The binder covers a surface made mostly of loops on an LTD domain-containing protein from Flavobacteriaceae. An exposed phenylalanine and a methionine offer nonpolar footholds there, among serines, asparagines and charged side chains, many of them acidic.

Target sequence: MKKYYFILLSIFIYSCSEDKATLPEELPPENNFSTEIFFSEYIEGTSFNKALEIVNLTGENIDLEAEAYSIRKQSNGAGDWMGEVILQGNLAHNSTFVIANESADISEITSKSNQLKTGAPLDFNGNDPVGLFKDGELVDIIGQMDNPEDFAKDQTLRRKQSITEPSLEYKAEDWNVYETNNVEDLSNY

Starting design, a 63-residue minibinder: NSEKEEIIEILEQQKEILYEVRKILAEEFKSSSDEEEKEELEKIMDAIKDIADEVEFKIEKLQ

The predicted pose of the binder on its target:
């Protein structure tokens, strides 16, 4: 009987603490937005199951084509950027944009994609850096330029949510690594 | 000019053929239960991707 009273008292104390937690975190909203959109997910799945996700935390709704956003790859970590695809559509603040290989056969990839592309740059196989470009200038990257070694073969990468800005340098520590064909969080940031 | 346009059209057709071959190999990969065969199919599909990239480079340089 005494053990139940201790358990109930603990629950009561936690309930009071929960009530205090209803106050919104009043962080100043000023300039907490990201300066640019950036990659949030990379899927290097089997066969054609290749996808990229971009997230918009900038505070602005973006017309991707009007702002000249595109993706290119560096084939096998060598040579020039190639295989440009112009991004199309509107990307609202707090939303994601998914682009995938048109021949992907995992139903979640095709159903969650905003845009499909045949071939490059959506045919990466784990050693092709991919870049997000705005007006022909690189703003974000997955993979190390000029390195032909695999960095993400047979992996799904999700950018850690503590990373809220693009980077011109790939740091593997910024990404959580998941198994081949993991699509559980595609289109969910 | 019209000669560059004809070359680009041929290269686009070559790229499409390479993608179609890769799709056939992907179906063989999907249906295989032999891990050694799947590894070889992936190597061939990767080689086709490399050739398609070279075709894409040539198209881009002509445009």
């Amino acid at each position: 009987m005494k053990k139940y009273y201790f358990i109930l008292l603990s629950i009561f104390i936690y309930s009071c603490s929960e009530d205090k937690a209803t106050l919104p975190e009043e962080l100043p909203p000023e300039n907490n937005f990201s300066t640019e959109i950036f990659f949030s997910e990379y899927i290097e799945g089997t066969s054609f199951n290749k996808a990229l996700e971009i997230v918009n935390l900038t505070g602005e709704n973006i017309d991707l084509e009007a702002e000249a956003y595109s993706i290119r790859k560096q084939s096998n970590g060598a040579g020039d950027w190639m295989g440009e695809v112009i991004l199309q559509g509107n990307l609202a603040h707090n939303s994601t944009f998914v682009i995938a290989n048109e021949s992907a056969d995992i139903s979640e990839i095709t159903s969650k994609s905003n845009q499909l592309k045949t071939g490059a740059p959506l045919d990466f196989n784990g050693n092709d850096p991919v870049g997000l470009f705005k007006d022909g200038e690189l703003v974000d990257i997955i993979g190390q330029m000029d390195n032909p070694e695999d960095f993400a073969k047979d992996q799904t990468l999700r950018r850690k949510q503590s990373i809220t800005e693009p980077s011109l340098e790939y740091k593997a520590e910024d990404w959580n690594v998941y198994e081949t064909n993991n699509v559980e969080d595609l289109s969910n940031y | 000019n019209s000669e560059k346009e004809e070359i680009i059209e041929i290269l686009e057709q070559q790229k499409e053929i390479l993608y179609e071959v890769r799709k056939i190999l992907a179906e063989e990969f999907k249906s295989s239960s032999d891990e050694e065969e799947k590894e070889e199919l992936e190597k061939i599909m990767d080689a086709i991707k490399d050739i398609a990239d070279e075709v894409e480079f040539k198209i881009e340089k002509l445009q």

The binder's first helix lies over the target's Phe48, Thr118 and Gly119, while its second runs past the target's Asn125, Lys73 and Met82. Every structure and binding outcome here comes from computer prediction, not from measurement. Each candidate is built from the running best and compared with it, and residues belong to the binder unless assigned to the target.

## Candidate 1: positions 53 and 61

Asp53→Pro + Lys61→Arg ranks lower than the starting design. Asp53, in the second helix, forms a salt bridge with the target's Lys73 and a hydrogen bond to its Ser75. Proline can make neither and tends to disrupt helices. The binder shifts, placing Pro53 by the target's Ser47 and Phe48. Position 61 hardly reaches the target with either side chain, making proline the likelier cause.

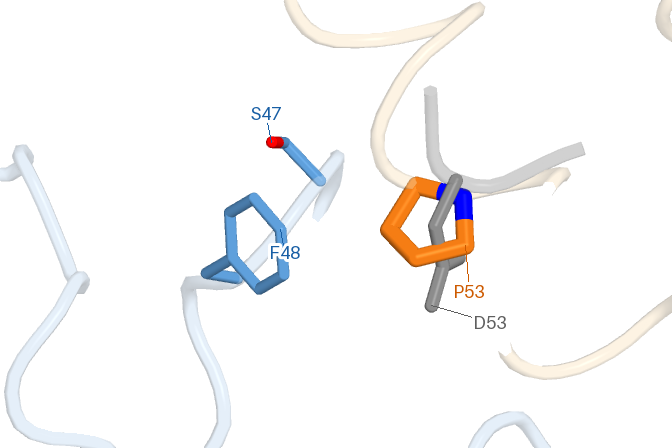
Asp53→Pro near the target's Ser47 and Phe48, with the old binder laid onto the new pose, the old side chain gray, the new one orange and target residues blue. Dashes in these pictures mark polar contacts in a single prediction; the discussion ignores those that don't recur across predictions.

## Candidate 2: positions 46, 53 and 56

Asp46→Glu + Asp53→Asn + Glu56→Arg is expected to hurt greatly. Originally, Asp46 hydrogen-bonds to the target's Asn125 and Glu56 rests on its Met82. The variant cannot be placed reliably, so its contacts are unknown. Losing the charge that pairs Asp53 with the target's Lys73 is one plausible cause.

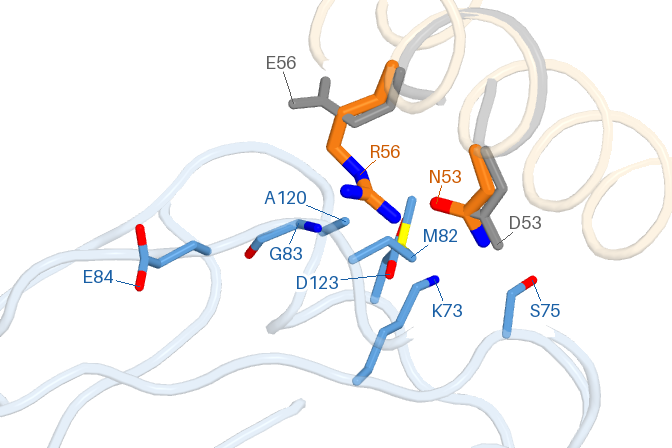
Asp53→Asn and Glu56→Arg laid onto the earlier pose, near the target's Lys73, Ser75 and Met82.

## Candidate 3: position 30

Lys30→Leu ranks higher and becomes the running best. This first-helix position trades a salt bridge with the target's Asp105 for simple packing against it. Meanwhile, Phe29 and Met45 gain contact with the target's Ser47, and Glu42 hydrogen-bonds to that serine's backbone. Exposed salt bridges often contribute little because water competes for both charges, so closer seating may outweigh the loss.

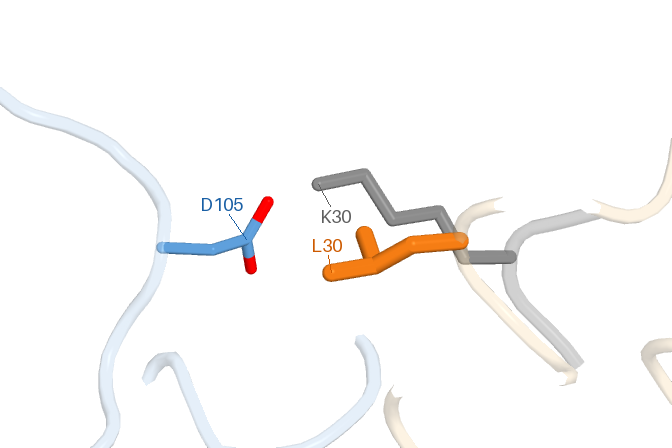
Lys30→Leu beside the target's Asp105.

## Candidate 4: position 42

With Glu42→Gly, the design is expected to be a much weaker binder. The hydrogen bond to the backbone of the target's Ser47 disappears, as do the contacts just gained by Phe29, Leu30 and Met45. Glycine has no side chain and favors helices poorly, so it may loosen this stretch of the second helix.

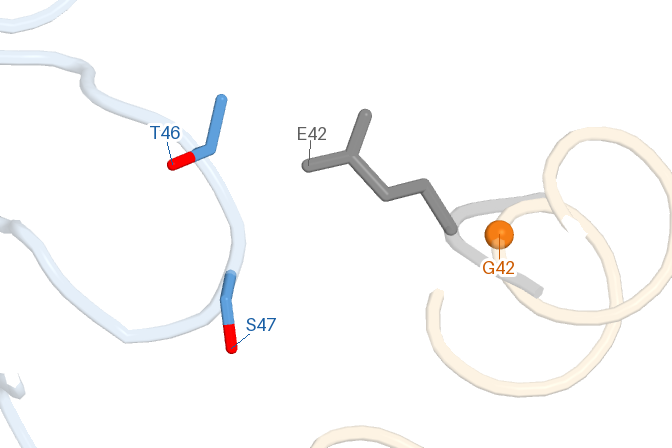
Glu42→Gly beside the target's Thr46 and Ser47.

## Candidate 5: positions 22 and 26

Arg22→Phe + Ala26→Met ranks far lower. Both original residues lie against the target's Phe48. Phe22 still does, but Met26 meets the target's Ser47 instead, and Phe29 and Leu30 lose their contacts. The added bulk may wedge the first helix away, though either change could be responsible.

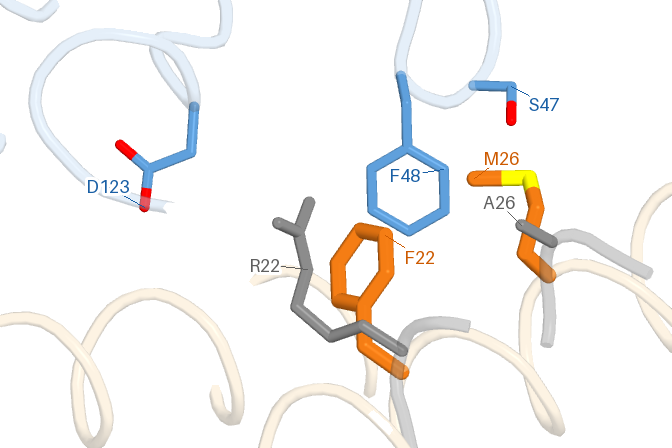
Arg22→Phe and Ala26→Met near the target's Ser47, Phe48 and Asp123.

## Candidate 6: positions 45 and 56

Met45→Phe + Glu56→Gln is expected to help, and both changes are carried forward. Their partners stay the same: the target's Ser47 and Phe48 for position 45, and its Met82 for position 56. A rigid ring may fit Phe48 better, while glutamine removes a negative charge facing an acidic surface. Either could account for the gain, which comes despite lost contacts at Phe29 and Leu30.

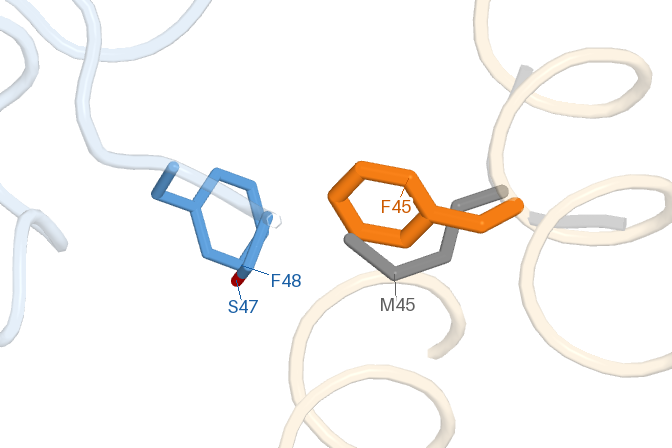
Met45→Phe against the target's Ser47 and Phe48.

## Candidate 7: position 45

Phe45→Tyr ranks lower. The ring keeps its packing, and tyrosine adds a hydrogen bond to the backbone of the target's Ser47. However, Asp46 loses a salt bridge with the target's Lys153, and Lys49 a hydrogen bond to its Asn125. Accommodating the hydroxyl may nudge the helix, showing how a new bond can cost more than it brings.

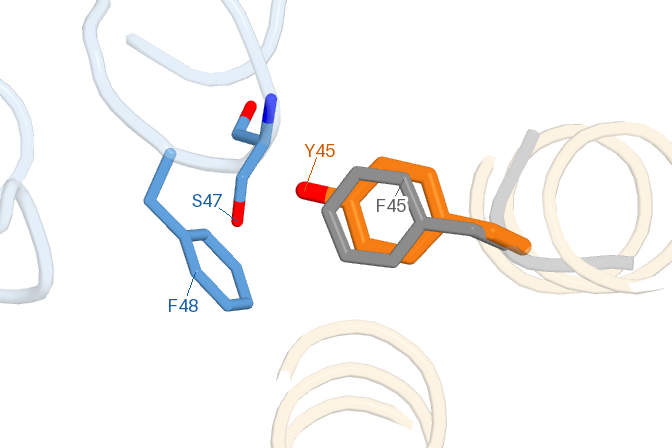
Phe45→Tyr against the target's Ser47 and Phe48.

## Candidate 8: positions 19, 45 and 60

A much weaker binder is expected from Tyr19→Phe + Phe45→Met + Glu60→Ala. Position 19, in the first helix, loses its hydrogen bond to the target's Asn101 and its contact with the target's Gly119. Ala60 gives up glutamate's hold on the target's Met82 and Gly83 backbone, while Met45 keeps the same partners. Weakening both ends of the interface probably outweighs contacts regained at positions 29, 30 and 42.

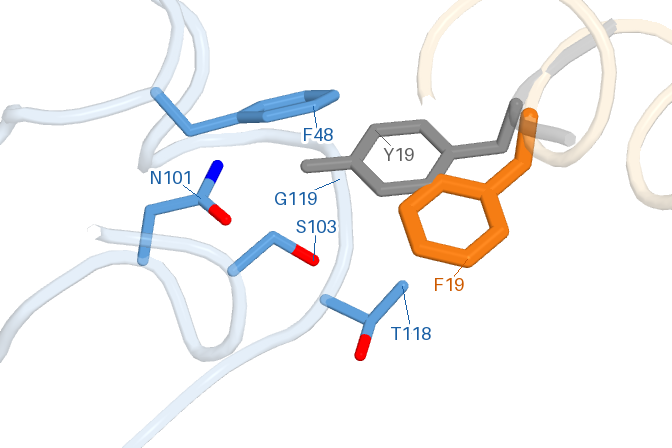
Tyr19→Phe near the target's Phe48, Asn101, Thr118 and Gly119.

## Candidate 9: position 29

Phe29→Ile leaves the ranking about level and is not kept. Neither side chain touches the target consistently, which may explain the tolerance. Glu42 no longer sits near the like charge of the target's Asp154, with no evident benefit.

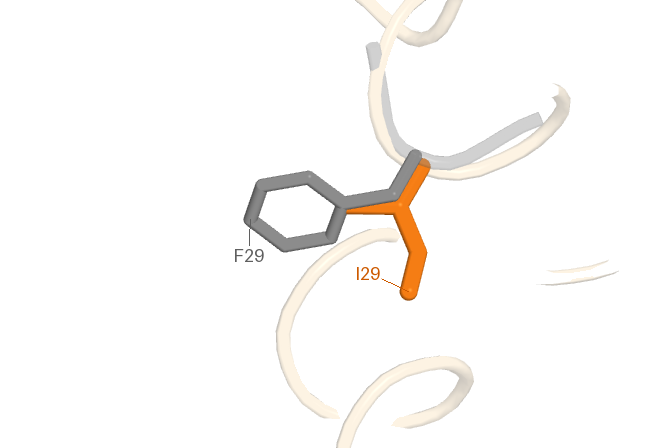
Phe29→Ile, with no target residue close enough to be drawn.

## Candidate 10: positions 19 and 53

Tyr19→Asp + Asp53→Gln ranks far lower, and no dependable binding arrangement emerges. The first change removes a ring that covers the target's Phe48, Thr118 and Gly119, and the second removes the charge paired with its Lys73. Each helix plausibly loses an anchor.

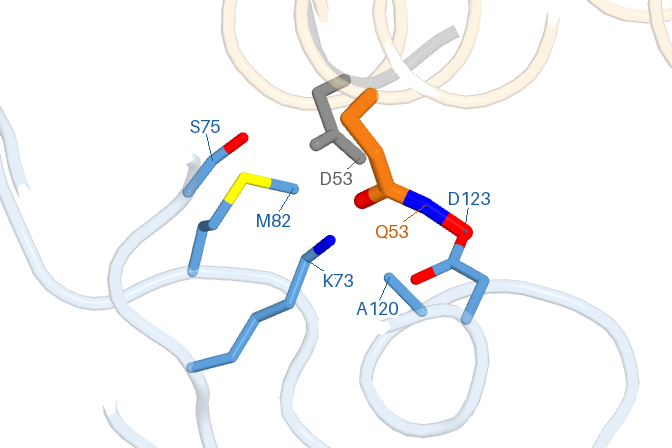
Asp53→Gln near the target's Lys73, Ser75 and Met82.

## Candidate 11: position 57

Phe57→Leu is expected to make little difference. Phenylalanine only grazes the target's Asp80 and Met82, whereas leucine settles against the methionine, a suitably nonpolar partner. Asp46 loses its salt bridge with the target's Lys153, perhaps offsetting any gain, and the running best stands.

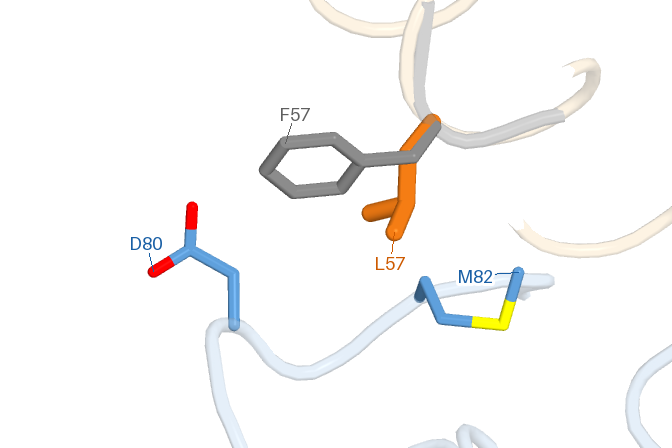
Phe57→Leu beside the target's Asp80 and Met82.

## Candidate 12: positions 50 and 57

Asp50→Asn + Phe57→Leu also ranks about the same and is set aside. Leu57 again meets the target's Met82, and Leu30 regains its Asp105. Asn50 preserves the hydrogen bond to the target's Asn76, suggesting that this bond needs no negative charge.

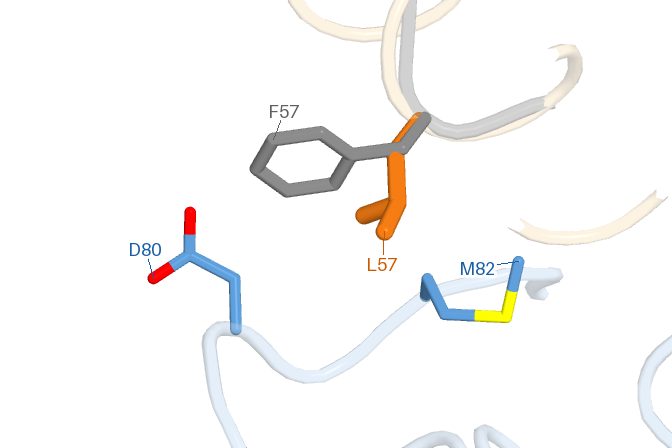
Phe57→Leu next to the target's Asp80 and Met82.

## Candidate 13: positions 19, 42 and 53

Tyr19→Gly + Glu42→Arg + Asp53→Met is expected to hurt severely, leaving the binder's placement uncertain. Arginine might seem to suit the target's Asp154, which lies near Glu42. But glycine removes the ring at 19, and methionine cannot pair with the target's Lys73, so any benefit could be hidden.

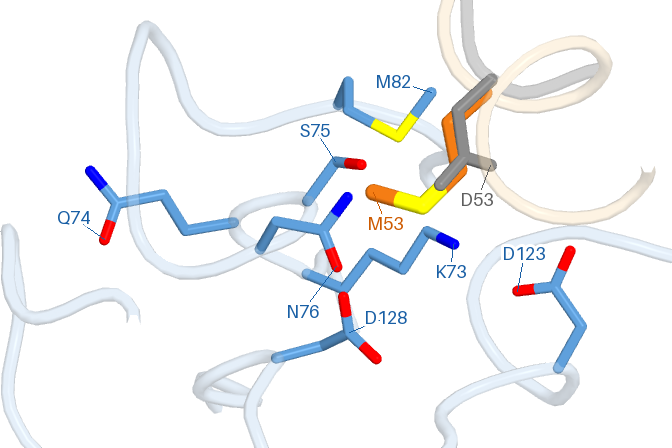
Asp53→Met laid onto the earlier pose, near the target's Lys73, Ser75 and Met82.

## Candidate 14: positions 30 and 46

The ranking hardly moves with Leu30→Asn + Asp46→Ser, and neither is kept. Asn30, like leucine, only brushes the target's Asp105. Ser46 retains the hydrogen bond to the target's Asn125 but loses the salt bridge with its Lys153, which therefore looks dispensable.

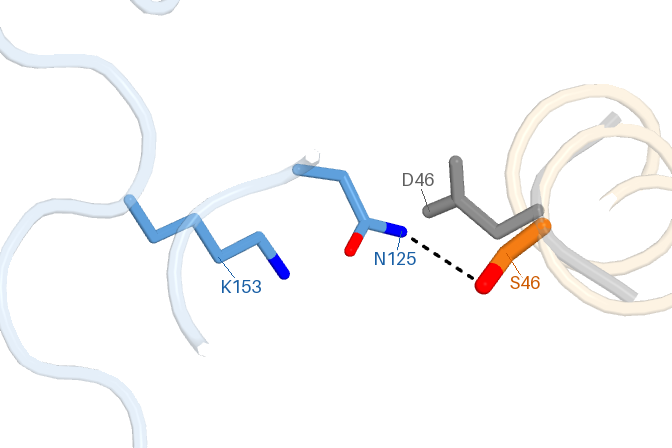
Asp46→Ser near the target's Asn125 and Lys153.

## Candidate 15: positions 49 and 57

Lys49→Leu + Phe57→Ile ranks roughly level, so the running best stays. Lys49 has mixed surroundings on the target: a salt bridge with Asp128 and a hydrogen bond to Asn125, but a like charge at Lys73. Leucine sheds all three while still touching the target's Asp123 and Asn125, so losses and relief may cancel. Ile57 rests on the target's Met82.

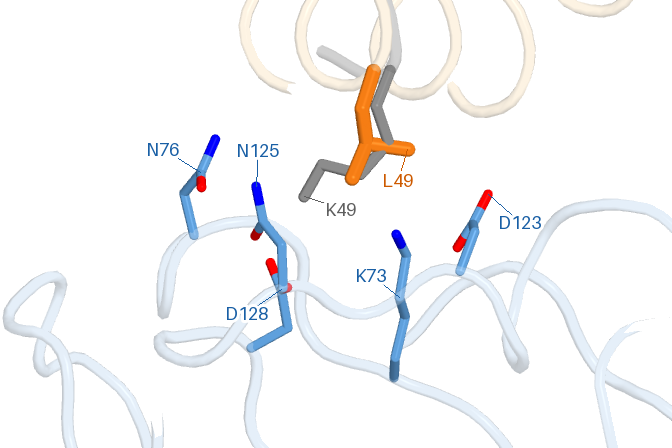
Lys49→Leu among the target's Lys73, Asp123, Asn125 and Asp128.

## Candidate 16: positions 19, 57 and 60

Tyr19→Lys + Phe57→His + Glu60→Trp ranks far lower, with no trustworthy placement on the target. Lysine lacks tyrosine's flat packing surface, and tryptophan cannot accept a hydrogen bond from the target's Gly83 backbone as glutamate can. Position 57 has been tolerant, so the other two are likelier causes.

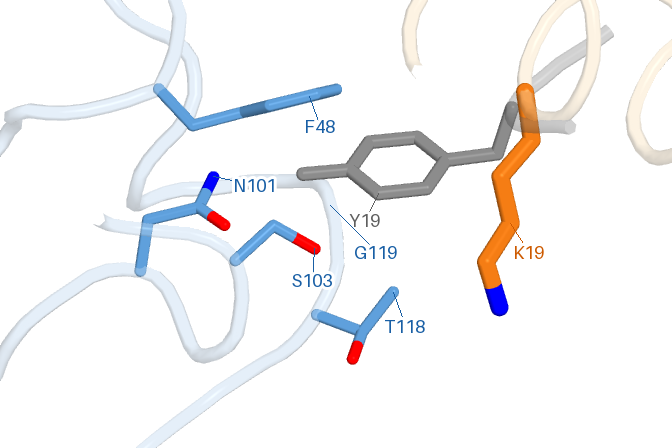
Tyr19→Lys near the target's Phe48, Asn101, Thr118 and Gly119.

## Candidate 17: positions 22, 29 and 49

Arg22→Met + Phe29→Ile + Lys49→Thr is expected to give a stronger binder and becomes the running best. Met22 offers the target's Phe48 a flexible, nonpolar partner, and Ile29 just reaches its Ser47. Thr49 keeps contact with the target's Asp123, dropping lysine's polar bonds and its proximity to the target's Lys73.

Elsewhere, Leu30 returns to the target's Asp105, and Glu42 engages its Thr46 and Ser47 backbone. Since Phe29→Ile alone is neutral, the gain may come from position 22, position 49 or the combination.

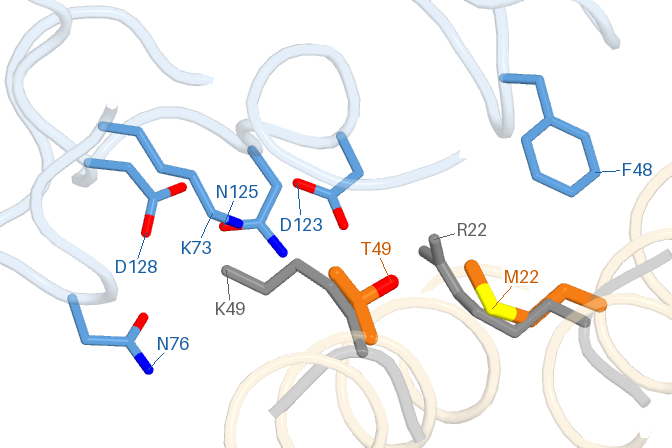
Arg22→Met and Lys49→Thr near the target's Phe48, Lys73, Asp123 and Asp128.

## What the predictions favor

Candidate 17 is the best design overall, ranking far higher than the start with a confidently predicted interface. It carries Arg22→Met + Phe29→Ile + Lys30→Leu + Met45→Phe + Lys49→Thr + Glu56→Gln.

Final sequence: NSEKEEIIEILEQQKEILYEVMKILAEEILSSSDEEEKEELEKIFDAITDIADEVQFKIEKLQ

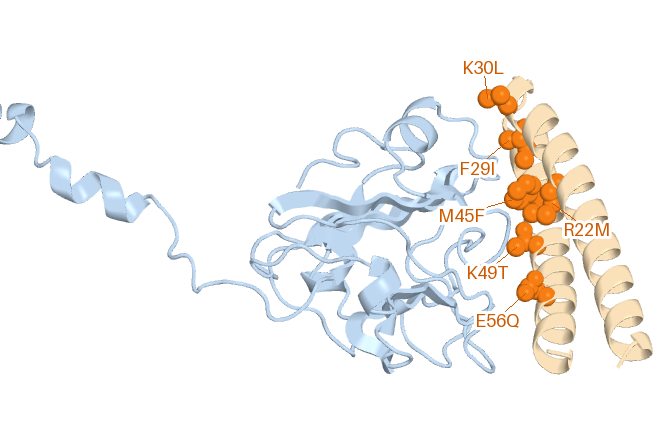
The final complex, with the target pale blue, the binder pale orange and side chains that differ from the start as orange spheres.

Around the target's Phe48, the predictions favor fitted nonpolar side chains: methionine at 22, a small alanine at 26 and phenylalanine at 45. They also favor keeping Tyr19 over the target's Thr118 and Gly119, Glu42 by its Ser47, Asp53 at its Lys73 and Ser75, and Glu60 at its Gly83. Every candidate replacing one of these four ranks lower, although only position 42 is tested alone.

Uncharged side chains suit positions 30, 49 and 56. Positions 46 and 50 accept small hydrogen-bonding residues, and 57 accepts several nonpolar ones beside the target's Met82. The predictions argue against glycine at 42, proline at 53, a hydroxyl on the ring at 45, and bulky replacements at 22 and 26 together.